# Side-chain replacements in a minibinder against a Lysobacter protein

The site on the target, a Lysobacter protein listed as "NODE_7, whole genome shotgun sequence", poses a mixed chemical problem: a binder must accommodate charged arginines, aromatic rings and small residues on one largely helical surface.

Target sequence, possibly a single domain: MKRQASNSHNPADDLDALSEALGALQSREDVRAFLLDLCTPAELEAMTGRWRVVPLLLQGIPYREIHSRTQVSVTTIGRVARTIDHGAGGYAAAIRHTDPELHPGDA

Starting binder of 94 residues: SKEKIIESLKNIRDKVLKIIKRSKKLDEDPEIKEQYEKEVEENFNKLIAAGEAGKLSEDEFRVQYEELKEQADDIAHQLSEEDKKEVLEILAEN

Folding the sequences together gives this model.
């Protein structure tokens, strides 16, 4: 498999390639640098805003309070909540490492 | 074309706002309902104004148009099943 992006019309293959690159990084510093290189400032703000919402939702904080604290739109907060419940499981996987008390099922 | 996208933005904005305003499910939390209305108005009007002012390339404008349709899709998932279907049909037609 080539590490450079293929000129593919299949978005799933492109996502797999990006995921492989992220998964190969060995340190938080390398992940941070990769995100800074990959994303515009606006993309980073959107992504970090979504991530910040995840632990607040798991703590049971109401949408209105989350919006007030984070300035993340209520539309986005609702989407994050749906993704926690019905998504691919990525938020839960990350929470197990960052805030294990919020997701203690494997401990 | 930019003019077609602007017309679609106005159409989606107006119809989605009408659905939000009549939503009985959202009446259960009027402050949240008001926030959805505000977010639709502000985001759609901002992009419409930018398009009318010629501040964006056609590619940039189309990317942001698709992002706003995704936001409307997200709101649809907060509505009754009947209202959700109506929003999704509006998005498919535009």
């Amino acid at each position: 498999m080539k590490r450079q992006a293929s000129n593919s019309h299949n978005p799933a293959d492109d996502l797999d390639a990006l995921s492989e690159a992220l998964g190969a990084l060995q340190s938080r510093e390398d992940v941070r640098a990769f995100l800074l290189d990959l994303c515009t400032p606006a993309e980073l703000e959107a992504m970090t805003g979504r991530w910040r919402v995840v632990p607040l939702l798991l703590q049971g904080i109401p949408y209105r309070e989350i919006h007030s604290r984070t300035q993340v739109s209520v539309t986005t907060i609702g989407r994050v909540a749906r993704t926690i419940d019905h998504g691919a499981g990525g938020y839960a996987a990350a929470i197990r490492h960052t805030d294990p008390e919020l997701h203690p099922g494997d401990a | 074309s930019k003019e077609k996208i602007i017309e679609s933005l106005k159409n989606i904005r107006d119809k989605v706002l009408k659905i939000i305003k009549r939503s009985k499910k959202l009446d259960e939390d009027p402050e949240i309902k008001e926030q959805y209305e505000k977010e639709v108005e502000e985001n759609f009007n901002k992009l419409i104004a930018a398009g009318e002012a010629g501040k964006l390339s056609e590619d940039e404008f189309r990317v942001q148009y698709e992002e706003l349709k995704e936001q409307a899709d997200d709101i649809a998932h907060q509505l009754s099943e009947e209202d959700k279907k109506e929003v999704l049909e509006i998005l498919a037609e535009n």

All structures and effects on binding described here were computed, not measured. Each round modified the best design so far, called the reference, and was judged against it. Residues belong to the binder unless assigned to the target.

## Helices 3 and 4 across the site

Round 1 tested Q35N/I75F/Q78N. Q35 had rested against target H67 and V74, I75 had met target T75, and Q78 had grazed target G78 and R82. The modelled interface deteriorated sharply. No reliable binding arrangement emerged, so no single replacement could be blamed.

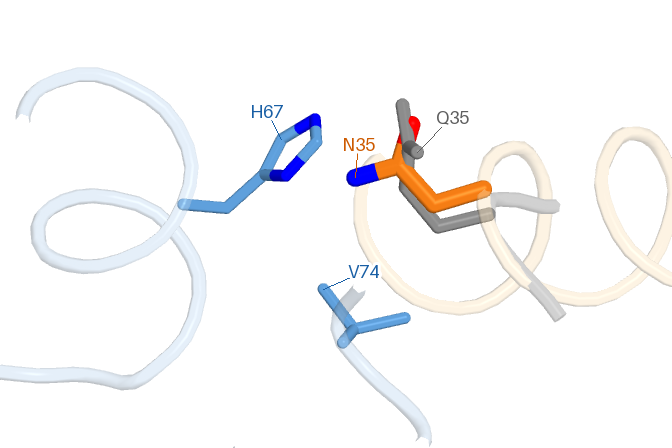
Q35N beside target H67 and V74, with the old side chain gray, the new one orange and target residues blue. Only one of the repeated predictions is pictured each time, with dashes for its possible hydrogen bonds; the description keeps to bonds found in a majority of the models.

In round 2, E31D/Q71E/I75K altered the salt bridge from E31 to target R64 and two neighbours of target T75, of which Q71 made only marginal contact. Binding was predicted to weaken greatly, and the binder could not be placed confidently. A shortened bridging residue or new charges near the threonine may have contributed.

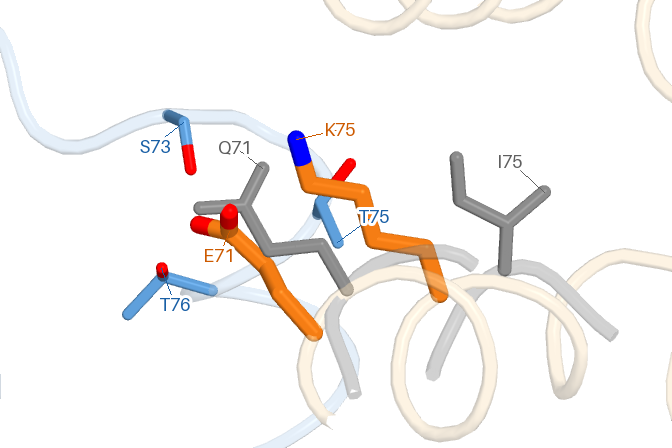
Q71E/I75K laid onto the earlier design's pose, with target S73, T75 and T76.

Round 3 made Q78F alone, replacing the glutamine that skimmed target G78 and R82. This was a poorer predicted binder. The ring reached target Y63, a contact that did not explain the loss.

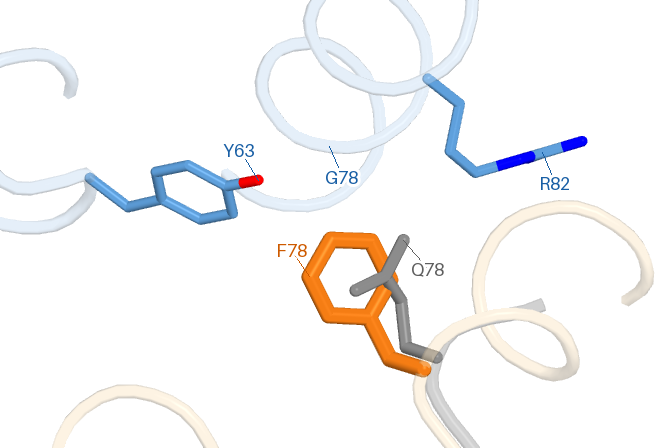
Q78F with target Y63, G78 and R82.

Y36M/E70F, in round 4, replaced a tyrosine lying against target V74 and T75 and a glutamate paired with target R79. Predicted binding weakened severely, leaving no dependable model of the complex. Loss of the charge pair was one possible cause.

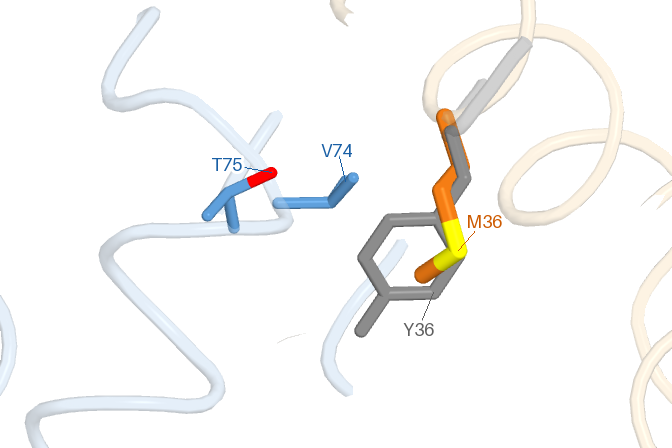
Y36M with target V74 and T75.

## Position 31 and the target's arginines

Round 5 applied E31W to the still unchanged starting design, removing the salt bridge to target R64. The modelled interface improved, and this variant became the reference. W31 kept contact with target R64 and added target H67 and V74, suggesting that a broad ring was worth more here than an ion pair.

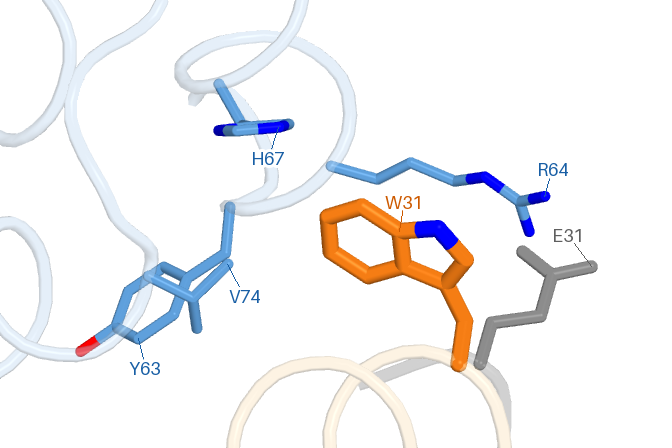
E31W with target Y63, R64, H67 and V74.

Round 6 combined Q35L/D74W/H77Y. Q35 had touched target V74, D74 had met target T75 and formed a salt bridge with target R79, and H77 had hydrogen-bonded to target R82. The result was a far poorer predicted binder of uncertain placement. Bulky rings may have been poor substitutes for the arginines' polar partners.

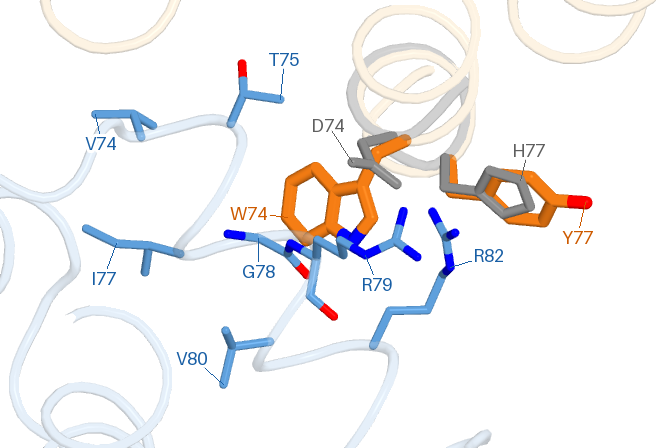
D74W/H77Y laid onto the earlier design's pose, with target residues including T75, G78, R79 and R82.

In round 7, W31Y changed the ring spanning target R64, H67 and V74. It was predicted to weaken binding. Y31 retained the first two contacts but lost the valine, probably through its smaller size. New contacts from D29 to target R64 and from I32 to target V74 apparently did not compensate.

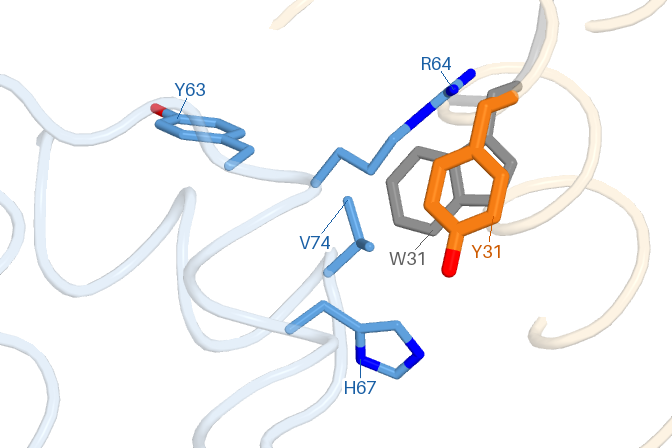
W31Y with target Y63, R64, H67 and V74.

Round 8 tested D74N, neutralizing the aspartate that touched target T75 and paired with target R79. The modelled interface deteriorated. N74 still met target R79 and hydrogen-bonded to target R82, but the salt bridge was gone. Because the two side chains are similar in size, charge was the likely difference.

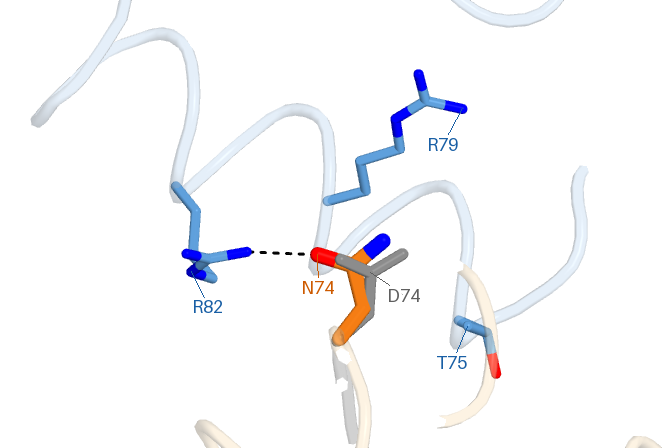
D74N with target T75, R79 and R82.

D74Y/Q78F, in round 9, replaced the same aspartate and the glutamine brushing target G78. Predicted binding weakened. Y74 spread over target T75, G78, R79 and R82, and E67 paired with target R79, while F78 found no stable partner. Wider coverage may not have repaid the lost charge, although the two replacements were not separated here.

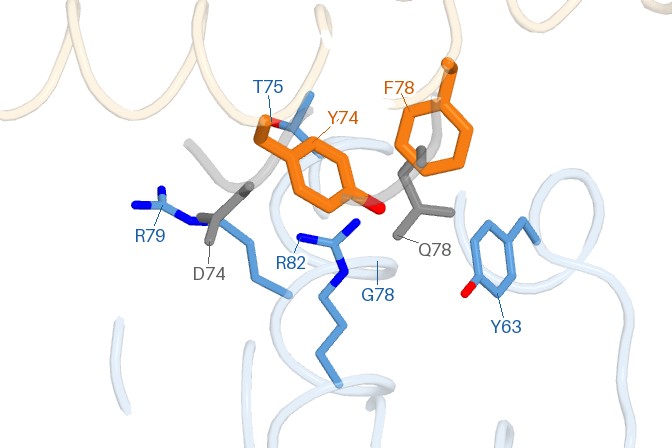
D74Y/Q78F with target Y63, T75, G78, R79 and R82.

## The target backbone and the flank of helix 4

Round 10 introduced E39F/H77D. E39 had hydrogen-bonded to the backbone of target V74 and T75 and to the threonine's side chain, and H77 to target R82. The modelled interface deteriorated greatly, with no trustworthy pose. Phenylalanine cannot form the glutamate's bonds, which plausibly contributed.

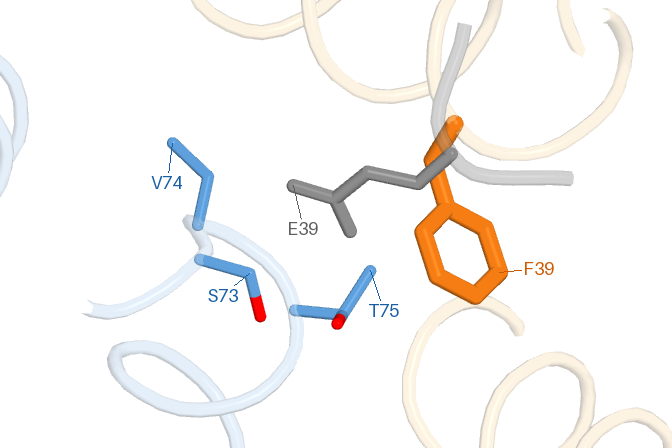
E39F with target S73, V74 and T75.

Round 11 changed only that hydrogen-bonding glutamate, through E39I. The variant was a poorer predicted binder. I39 touched target T75 but made none of the bonds, implying that nonpolar contact could not replace them.

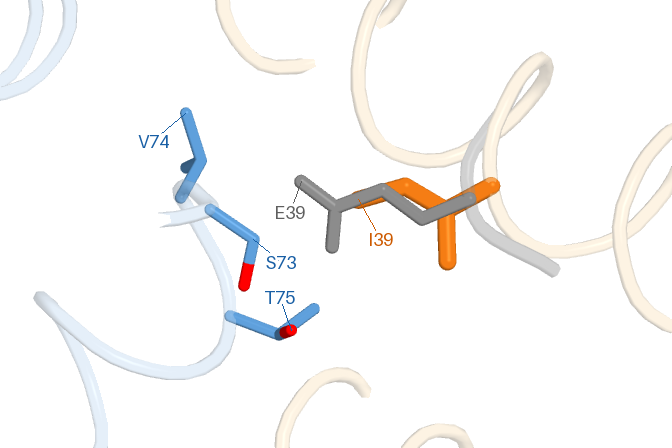
E39I with target S73, V74 and T75.

In round 12, D73Q altered a residue with no persistent target contact. Predicted binding was essentially unchanged, and the reference was kept. Q73 also stayed clear of the target, which probably explained the tolerance.

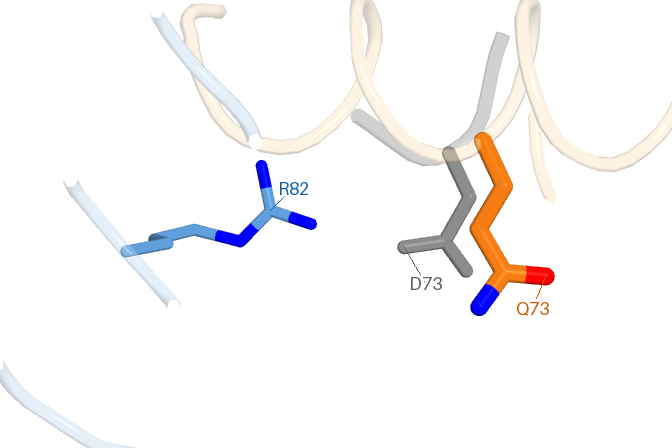
D73Q with target R82.

Round 13 made Q35L/D74Y/H77W, at positions that had engaged target V74, T75, R79 and R82. Binding was predicted to weaken drastically, and the complex could not be modelled with confidence. As in round 6, disturbing the partners of both arginines was a plausible cause, though Q35L was also common to both variants.

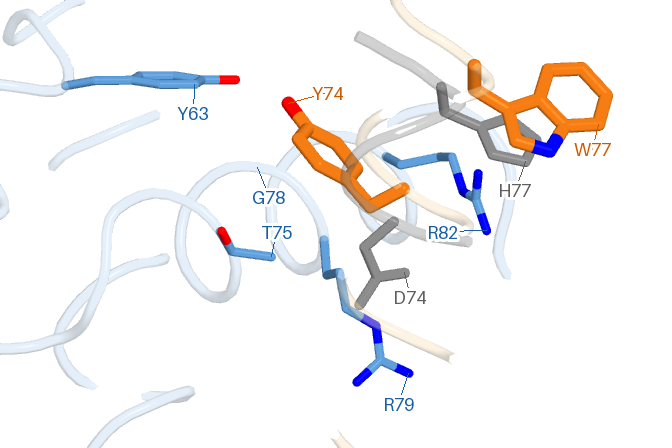
D74Y/H77W with target Y63, T75, G78, R79 and R82.

## Helix 3 around target V74 and T75

Round 14 tested W31F/I32L/E39D. W31 had covered target R64, H67 and V74, I32 had met target Y63, and E39 had bonded to target V74 and T75. The modelled interface deteriorated. L32 preserved its contact, but F31 lost target H67, and D39 bonded only to target T75. Shorter reach at either 31 or 39 could have been responsible.

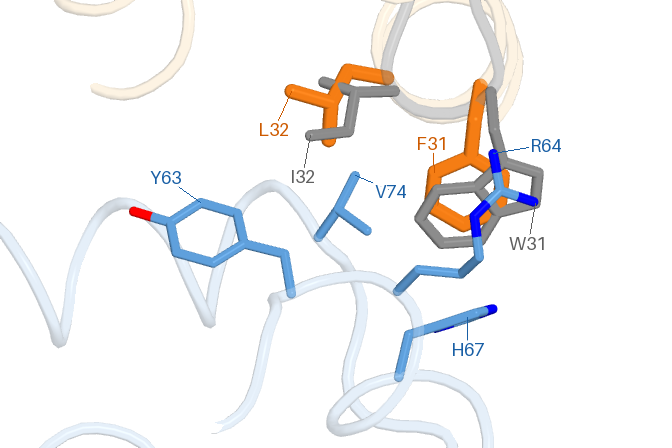
W31F/I32L with target Y63, R64, H67 and V74.

S23D/Y36L, in round 15, changed a loop serine without lasting target contact and the tyrosine against target V74 and T75. The pair was predicted to strengthen binding and joined W31 in the reference. D23 remained out of contact, L36 and E39 lay against target V74, and Q78 gained a hydrogen bond to that valine's backbone. The smaller leucine may have let its neighbours settle closer, but neither replacement was tested alone.

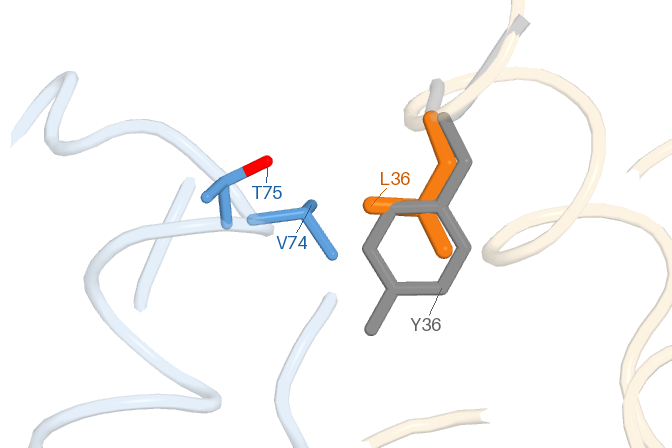
Y36L with target V74 and T75.

In round 16, E39L replaced the glutamate that now touched target S73 and V74 while keeping its hydrogen bonds. A poorer predicted binder resulted. L39 contacted target S73 and T75 without bonding to them, again pointing to a need for a hydrogen-bond acceptor.

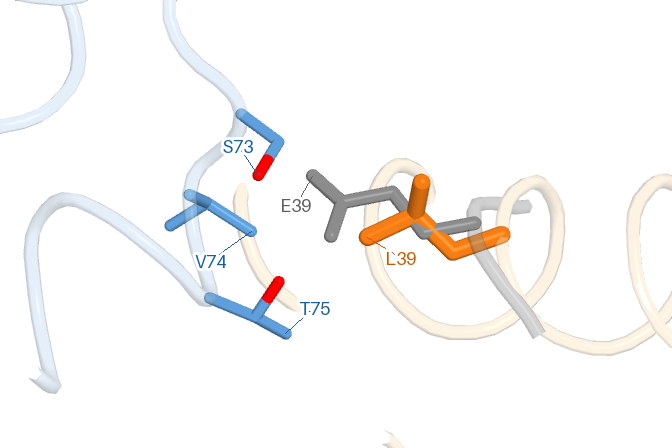
E39L with target S73, V74 and T75.

Round 17 combined I32V/E39T/D74A, altering the contact with target Y63, the bonds to target V74 and T75, and the salt bridge to target R79. The modelled interface deteriorated severely. V32 and A74 still touched their partners, but T39 scarcely reached target T75, and I75 lost contact with it. Removing both acidic anchors together probably accounted for the size of the loss.

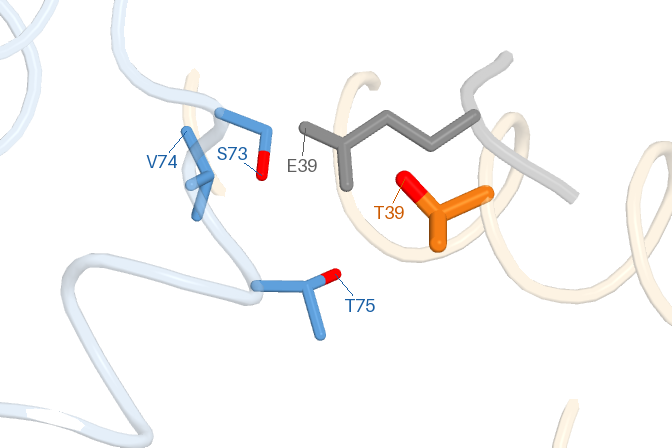
E39T with target S73, V74 and T75.

## Helix 4 around target Y63 and T75

Round 18 introduced Q71M/D73E/Q78F. Q71 had grazed target T75, D73 had lacked a steady partner, and Q78 had bonded to the backbone of target V74. This was a better predicted binder and became the reference. M71 settled against target T75 and F78 against target Y63, V74 and G78, while E73 stayed free and I32 and L36 lost their contacts. F78 engaged more of the target than in rounds 3 and 9, so its fit probably depended on surrounding replacements, although its own share of the gain was not isolated.

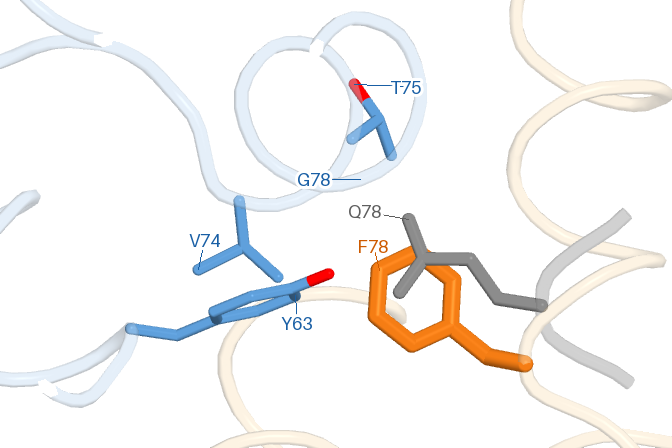
Q78F with target Y63, V74, T75 and G78.

In round 19, F78W enlarged the ring lying against target Y63, V74 and G78. The replacement was predicted to weaken binding. W78 kept the first two contacts but lost the glycine, suggesting that the larger ring sat less closely against the target helix.

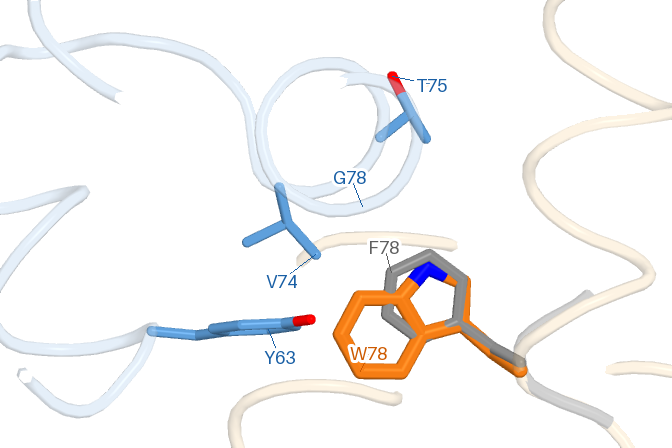
F78W with target Y63, V74, T75 and G78.

## The interface as a whole

The best design was that of round 18, carrying S23D/E31W/Y36L/Q71M/D73E/Q78F. It was a far better predicted binder than the start, with a confidently modelled interface.

Final sequence: SKEKIIESLKNIRDKVLKIIKRDKKLDEDPWIKEQLEKEVEENFNKLIAAGEAGKLSEDEFRVQYEELKEMAEDIAHFLSEEDKKEVLEILAEN

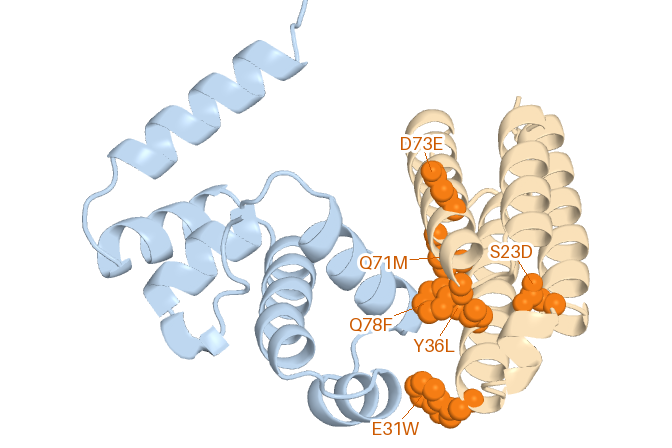
The final complex, with the target pale blue, the binder pale orange and side chains that differ from the start as orange spheres.

The predictions favored hydrophobic contacts arranged around retained polar anchors. On helix 3, these were tryptophan at 31, covering target Y63, R64, H67 and V74, and glutamate at 39, bonding to the backbone of target V74 and T75, with Q35 beside the valine. On helix 4, they were M71 and I75 against target T75 and, in that setting, phenylalanine at 78. Acidic E70 and D74 paired with target R79, while D74 and H77 engaged target R82. Among these arginine partners, only the aspartate was tested alone.

The predictions argued against smaller rings at 31, nonpolar residues at 39, loss of charge at 74 and tryptophan at 78. Combinations that disturbed two polar anchors at once were consistently among the poorest predicted binders.